Interviewer: The target is a ChsH2 C-terminal OB-fold domain-containing protein from a Rhodobiaceae bacterium, possibly one domain of it: MTNQKPIADHLFTWPSNSPKLIGSRDTETGRYFFPSKMSNQHEKVELSRRGKLYTWTVQRFLPKTPFIGGDNPETFEPYAIGYITLPGEIMIESRLVDIDPKDLKIGMEMEVTVVPFVKNEEGEDLMIFAFKPVN

The starting binder is a nanobody: QVQLAESGGGLVQPGGSLRLSCSASGGKYPILLMGWYRQAPGKQRELVASIPMFGMAITNYADSVKGRFTISRDNVEKRVYLEMNNLKPEDTAVYYCNAQTKKGNYWGQGTQVTVSS

Backbone model:
Amino acid sequence: MTNQKPIADHLFTWPSNSPKLIGSRDTETGRYFFPSKMSNQHEKVELSRRGKLYTWTVQRFLPKTPFIGGDNPETFEPYAIGYITLPGEIMIESRLVDIDPKDLKIGMEMEVTVVPFVKNEEGEDLMIFAFKPVN
Amino acid sequence: QVQLAESGGGLVQPGGSLRLSCSASGGKYPILLMGWYRQAPGKQRELVASIPMFGMAITNYADSVKGRFTISRDNVEKRVYLEMNNLKPEDTAVYYCNAQTKKGNYWGQGTQVTVSS
């Protein structure tokens, strides 16, 4: 038994000490896609591990939607979503980790990492990609 | 506590289609992942499909349903759907909605899907 598994197959290289996101490249247009597209026109590619932070958002308040999970301050944790430009490839939307959001800066170098997201019913960590500052 | 309500099950002929719906309400912690599991008589419950409830819609499917089933979400209404196409007798099972938070899993009561002539 393992106590960790990826949240979805073929999303990032797993297991790996240096994970890479798995995307695809349209062989006719050269455009990149993430997650990968599965067709004869698209080849799988491992994307660059590093990119530049283009922008981000920080969720500091509970959603206004009818569904209410985590609707009191004790259980709500602010989080940041970043948009990272992988040079010559694609812009990735990802959770940002290992940094206080007030320290984020446009253009800072970010690196892909794999972190726990949620536990399944068997107590195993489902792992997802995130980006962290290079420093 | 998260309350989950499934609908859309029923009896259908092989090759037919059904659309399951699950709504979520309540709960102390944000729902991070929702999905569908199924259990046939005498078998273990198995994952059918899952989708995160925020960020990119990164879907995950069991191999046995890839290309036939599609999971989707409505973040405004906090619902997930399972579109089941080209149904086969082996898809016959009770289908359960599942929601996962950082503190625990929650299950619906289940909805029966029967694929038979």

Where do they meet?

Designer: Numbering sequentially along each chain, the binder's CDR1 loop lies against target G70, T75, F117 and V118. CDR2 covers hydrophobic target residues including L11, F34 and F129, while CDR3 reaches the acidic E77 and E121. Structures and mutation effects alike are inferred from a model's predictions, not measured.

Interviewer: How does the first round go, with P to S at position 30 and L to F at position 32?

Designer: It scores far below the start, with no reliable pose. In CDR1, P30 originally rests on target G70, and L32 on target F117 and V118. Either lost proline rigidity or added aromatic bulk could be responsible.

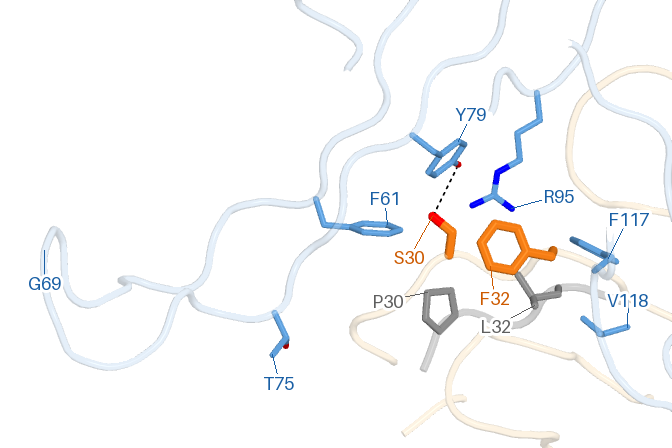
P to S at position 30 and L to F at position 32, with old side chains gray, new ones orange, and target residues including F117 and V118 blue. Dashes in these pictures mark polar contacts in a single prediction; the text goes by what most predictions agree on, which may be fewer bonds.

Interviewer: What about G to S at position 27 and N to D at position 105?

Designer: The predicted effect is strongly negative, and the binder's placement becomes uncertain. Its G27 only grazes the target, while N105 in CDR3 sits against target E121. Aspartate might repel that glutamate, though neither mutation is isolated.

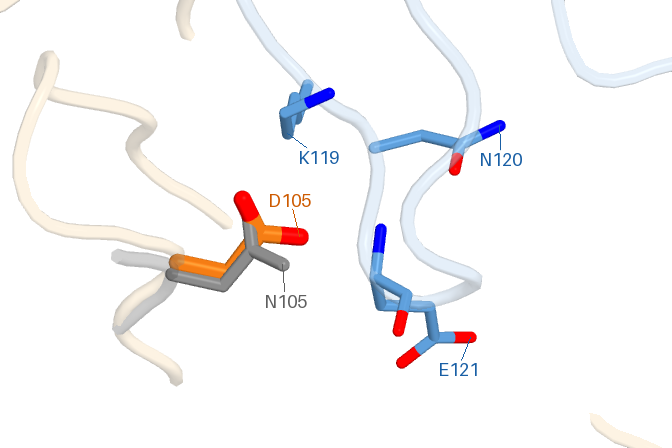
N to D at position 105, overlaid on the earlier pose beside target K119 and E121.

Interviewer: And G to K at position 27 with K to Y at position 102?

Designer: That underperforms badly in silico, without a dependable pose. Tyrosine cannot keep the salt bridge from CDR3's K102 to target E77, and replacing glycine may also restrict CDR1.

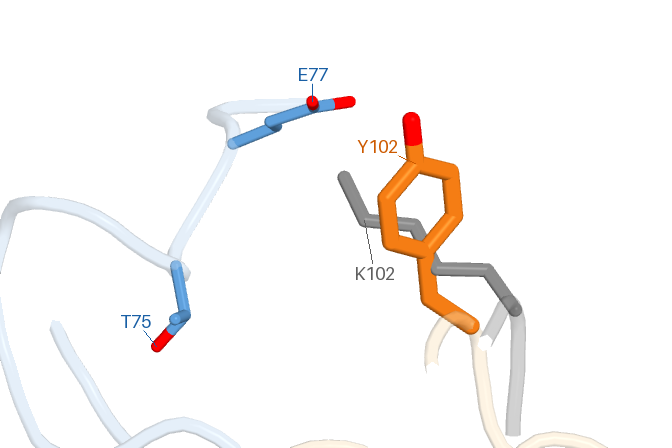
K to Y at position 102, overlaid on the earlier pose beside target T75 and E77.

Interviewer: What does Q to M at position 100 do?

Designer: It scores far above the start and becomes the running best. This CDR3 glutamine only skims the target, whereas methionine settles against target V118, N120 and L126. A flexible nonpolar chain probably suits that valine and leucine. Binder N105 also gains a hydrogen bond to target K119's backbone, and framework W107 gains one to target E121.

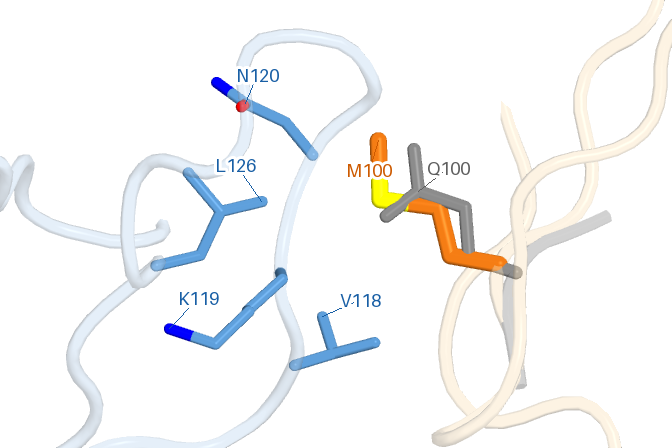
Q to M at position 100, with target V118, N120 and L126.

Interviewer: Next, I to F at position 31 and N to Q at position 105?

Designer: Together they score far below the running best. Position 31 loses its backbone hydrogen bond with target I68, and the longer glutamine still touches target E121 but lacks asparagine's bonds to the target backbone. The binder shifts, shedding CDR1 contacts with target G70 and T75.

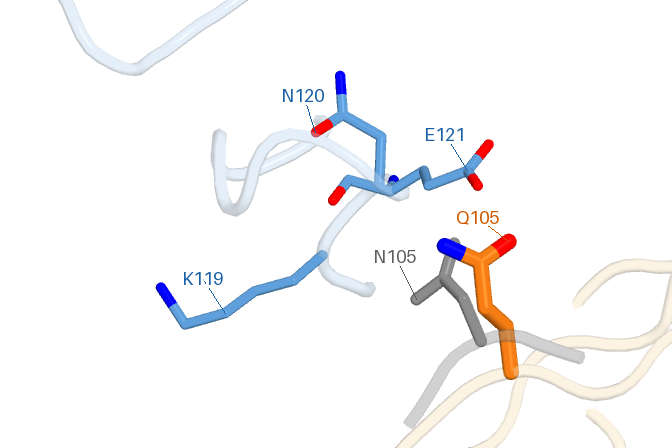
N to Q at position 105, with target K119, N120 and E121.

Interviewer: How about P to T at position 30 and I to Q at position 58?

Designer: The pair underperforms heavily in silico, and no trustworthy pose emerges. CDR2's I58 nestles against target L11 and F129, where polar glutamine plausibly fits poorly, though losing the proline may contribute.

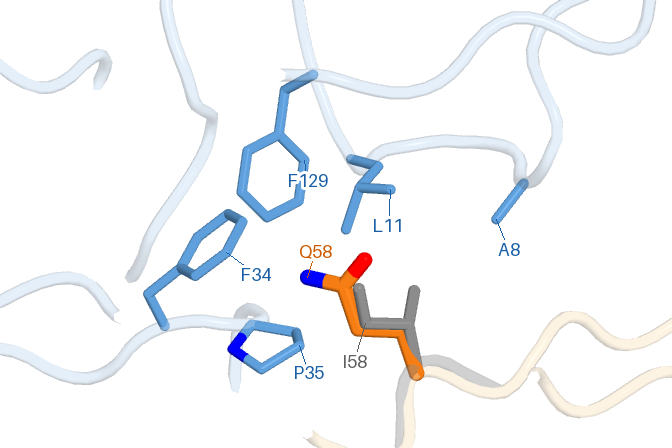
I to Q at position 58, overlaid on the earlier pose beside target L11 and F129.

Interviewer: And N to F at position 105 alone?

Designer: The predicted effect is negative. Phenylalanine still lies against target E121, but the hydrogen bonds to the target backbone disappear, as do CDR1's contacts with target G70. The small amide seems more useful here than a ring.

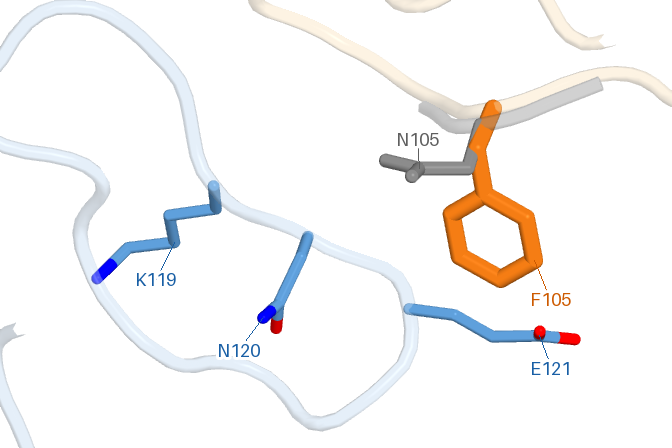
N to F at position 105, with target K119 and E121.

Interviewer: What of T to G at position 101 with N to W at position 105?

Designer: This scores below the running best. Position 101 just brushes target V118 either way. Tryptophan hydrogen-bonds to target E121 but not to K119's backbone, and the shifted binder loses CDR1 contacts with target G70 and T75.

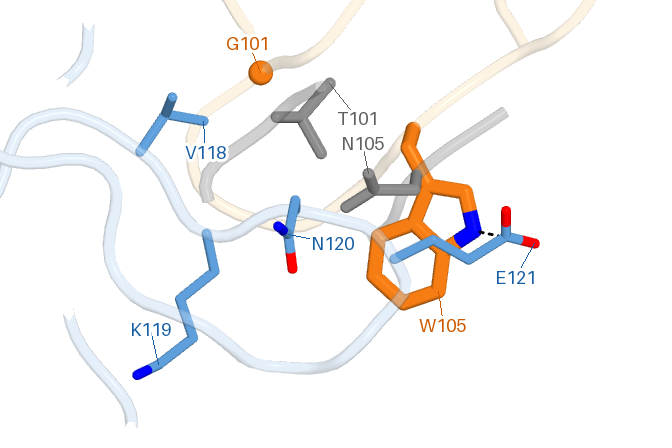
T to G at position 101 and N to W at position 105, with target V118 and E121.

Interviewer: What happens with K to T at position 28?

Designer: The predicted effect is neutral, so lysine stays. Its backbone hydrogen bonds to target G70 and T75 give way to glancing contact, suggesting they are dispensable.

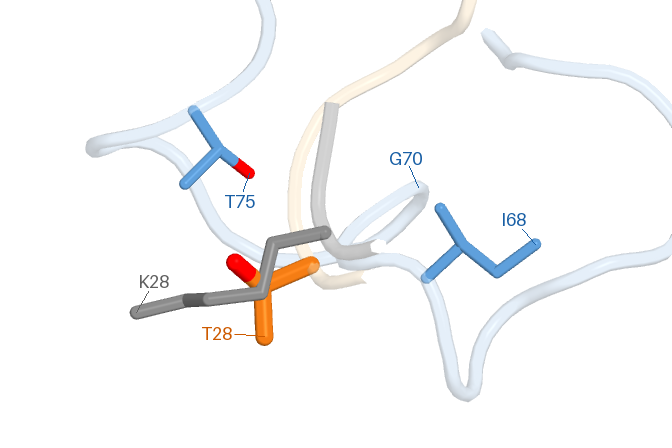
K to T at position 28, with target G70 and T75.

Interviewer: And G to R at position 26?

Designer: It scores about level and is not kept. Glycine skims target F67 and G69, while arginine reaches target K64. As the binder moves, its P30 trades target G70 for F61 and its K28 loses its hydrogen bonds, so gains and losses may cancel.

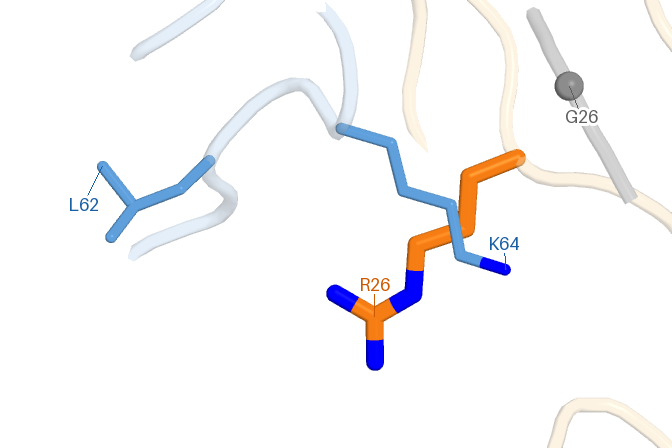
G to R at position 26, with the old binder overlaid on the new pose beside target L62 and K64.

Interviewer: How do Y to S at position 29 and K to H at position 102 fare?

Designer: They score far below the running best, leaving the pose unresolved. Serine removes the ring lying on target T75, and mostly uncharged histidine is a poor partner for target E77. Both rounds replacing binder K102 suggest its charge matters, but each includes another mutation.

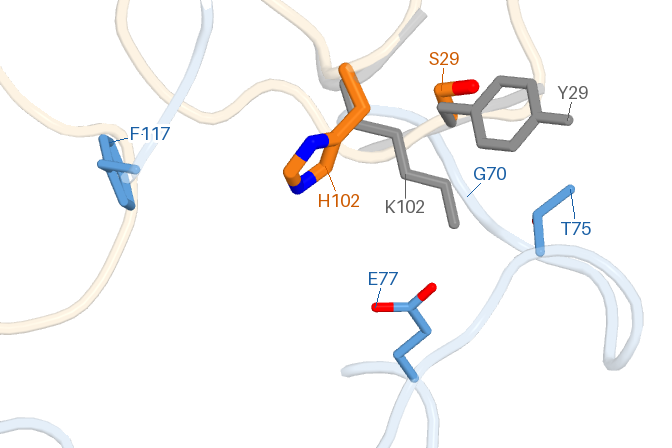
Y to S at position 29 and K to H at position 102, overlaid on the earlier pose beside target T75 and E77.

Interviewer: Then K to M at position 28 and F to I at position 54?

Designer: This pair outperforms the running best in silico and replaces it. Position 28 gives up its backbone bonds and has no lasting contact. Binder F54 has no stable partner by this stage, whereas isoleucine meets target F61 and Y79, and binder P30 shifts onto F61 too. Covering those aromatic rings may explain the gain, though the mutations cannot be separated.

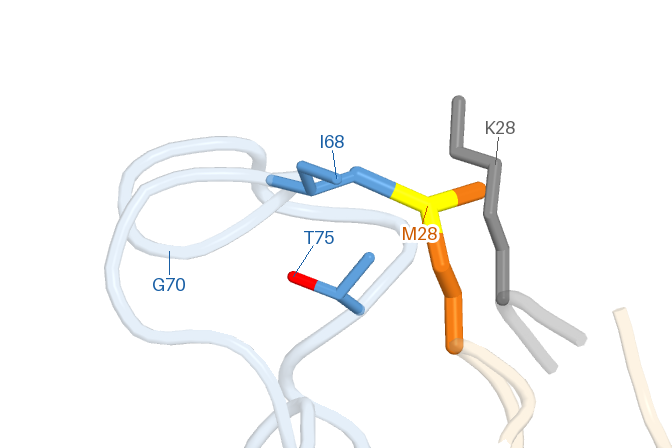
K to M at position 28, with target I68, G70 and T75.

Interviewer: What about P to R at position 30 and P to V at position 52?

Designer: The predicted effect is positive, and both carry forward. Where proline 30 touches target F61, arginine lies along Y79 and hydrogen-bonds to E77's backbone. In CDR2, valine extends position 52's contact from target F117 to I7 and I128. Either the new polar bond or the broader hydrophobic packing could outweigh the contacts lost elsewhere.

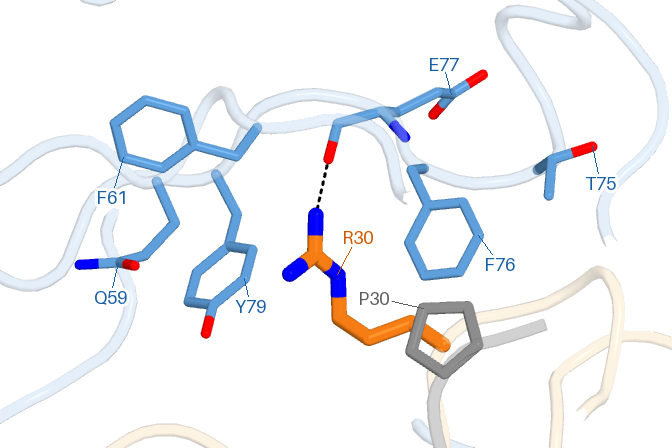
P to R at position 30, with target F61, E77 and Y79.

Interviewer: And G to Y at position 55?

Designer: It scores about even, so glycine stays. Glycine hardly reaches the target, while tyrosine contacts target Y79, I81 and F117 and hydrogen-bonds to R95. However, the pose moves and binder V52, I54 and M56 each lose a partner, perhaps offsetting that.

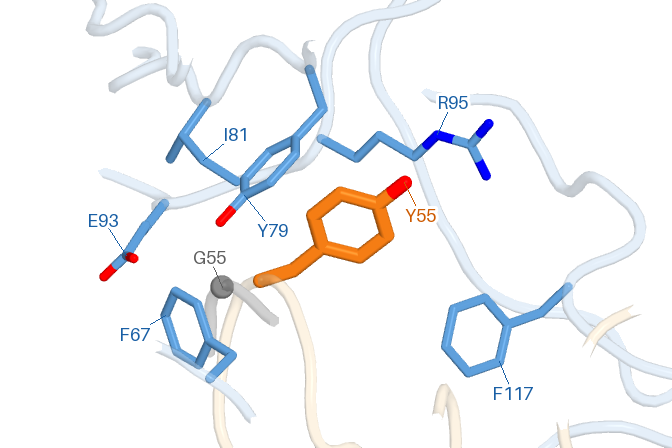
G to Y at position 55, with target Y79, I81, R95 and F117.

Interviewer: What comes of Y to F at position 29 and G to L at position 55?

Designer: The prediction is essentially unchanged, and neither is kept. Without its hydroxyl, position 29 retains target T75 but loses E74. Leucine reaches target I81, S94 and R95, while binder L33, V52 and I54 lose contacts. Bulk here again seems only to redistribute packing.

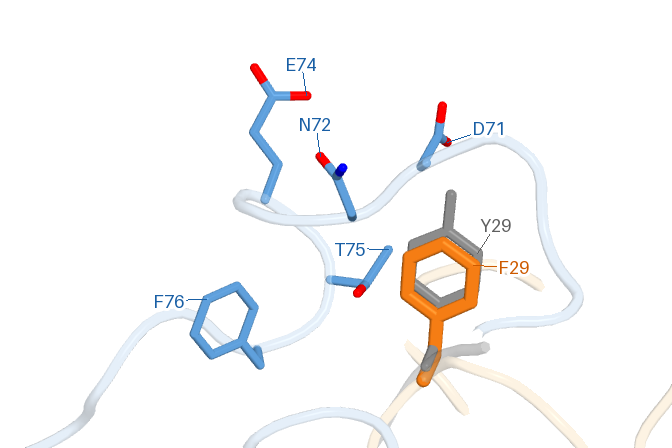
Y to F at position 29, with target E74 and T75.

Interviewer: And R to S at position 30 with L to F at position 33?

Designer: The predicted effect is strongly negative. Serine hydrogen-bonds to target D71, abandoning arginine's partners E77 and Y79. Phenylalanine extends position 33's contact from target V118 to I7, F117 and L126, but the binder shifts and its K103 loses a salt bridge to target E74. The extra packing apparently cannot compensate.

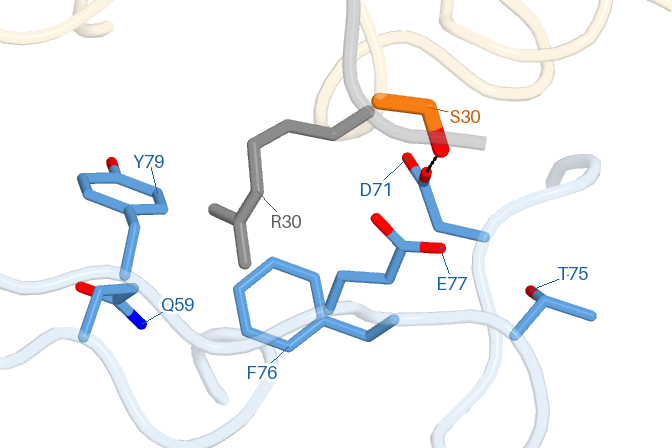
R to S at position 30, with target D71, E77 and Y79.

Interviewer: Which design comes out best overall?

Designer: The one carrying M28, R30, V52, I54 and M100. It scores far above the start, with a confidently predicted interface: QVQLAESGGGLVQPGGSLRLSCSASGGMYRILLMGWYRQAPGKQRELVASIVMIGMAITNYADSVKGRFTISRDNVEKRVYLEMNNLKPEDTAVYYCNAMTKKGNYWGQGTQVTVSS

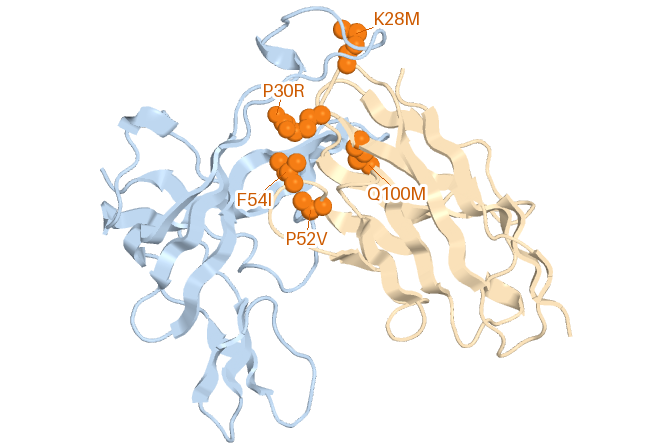
The final complex, with the target pale blue, the binder pale orange and mutated side chains as orange spheres.

Interviewer: So what does this target want from a binder?

Designer: The predictions favor nonpolar, non-aromatic side chains over its hydrophobic surface. The clearest case is binder M100 against target V118. Binder L32, L33, V52 and I54 gather around target F117 and V118, while binder M56 and I58 cover target F34, L11 and F129.

Around that, they favor specific polar partners: binder K102 and K103 for target E77 and E74, binder R30 for E77's backbone, and binder N105 for target K119's backbone. Every variant replacing N105 underperforms, and extra bulk at position 26 or 55 brings no net gain. On evidence from paired mutations only, the predictions also disfavor losing the charge at 102, a polar residue at 58, and phenylalanine at 31, 32 or 33.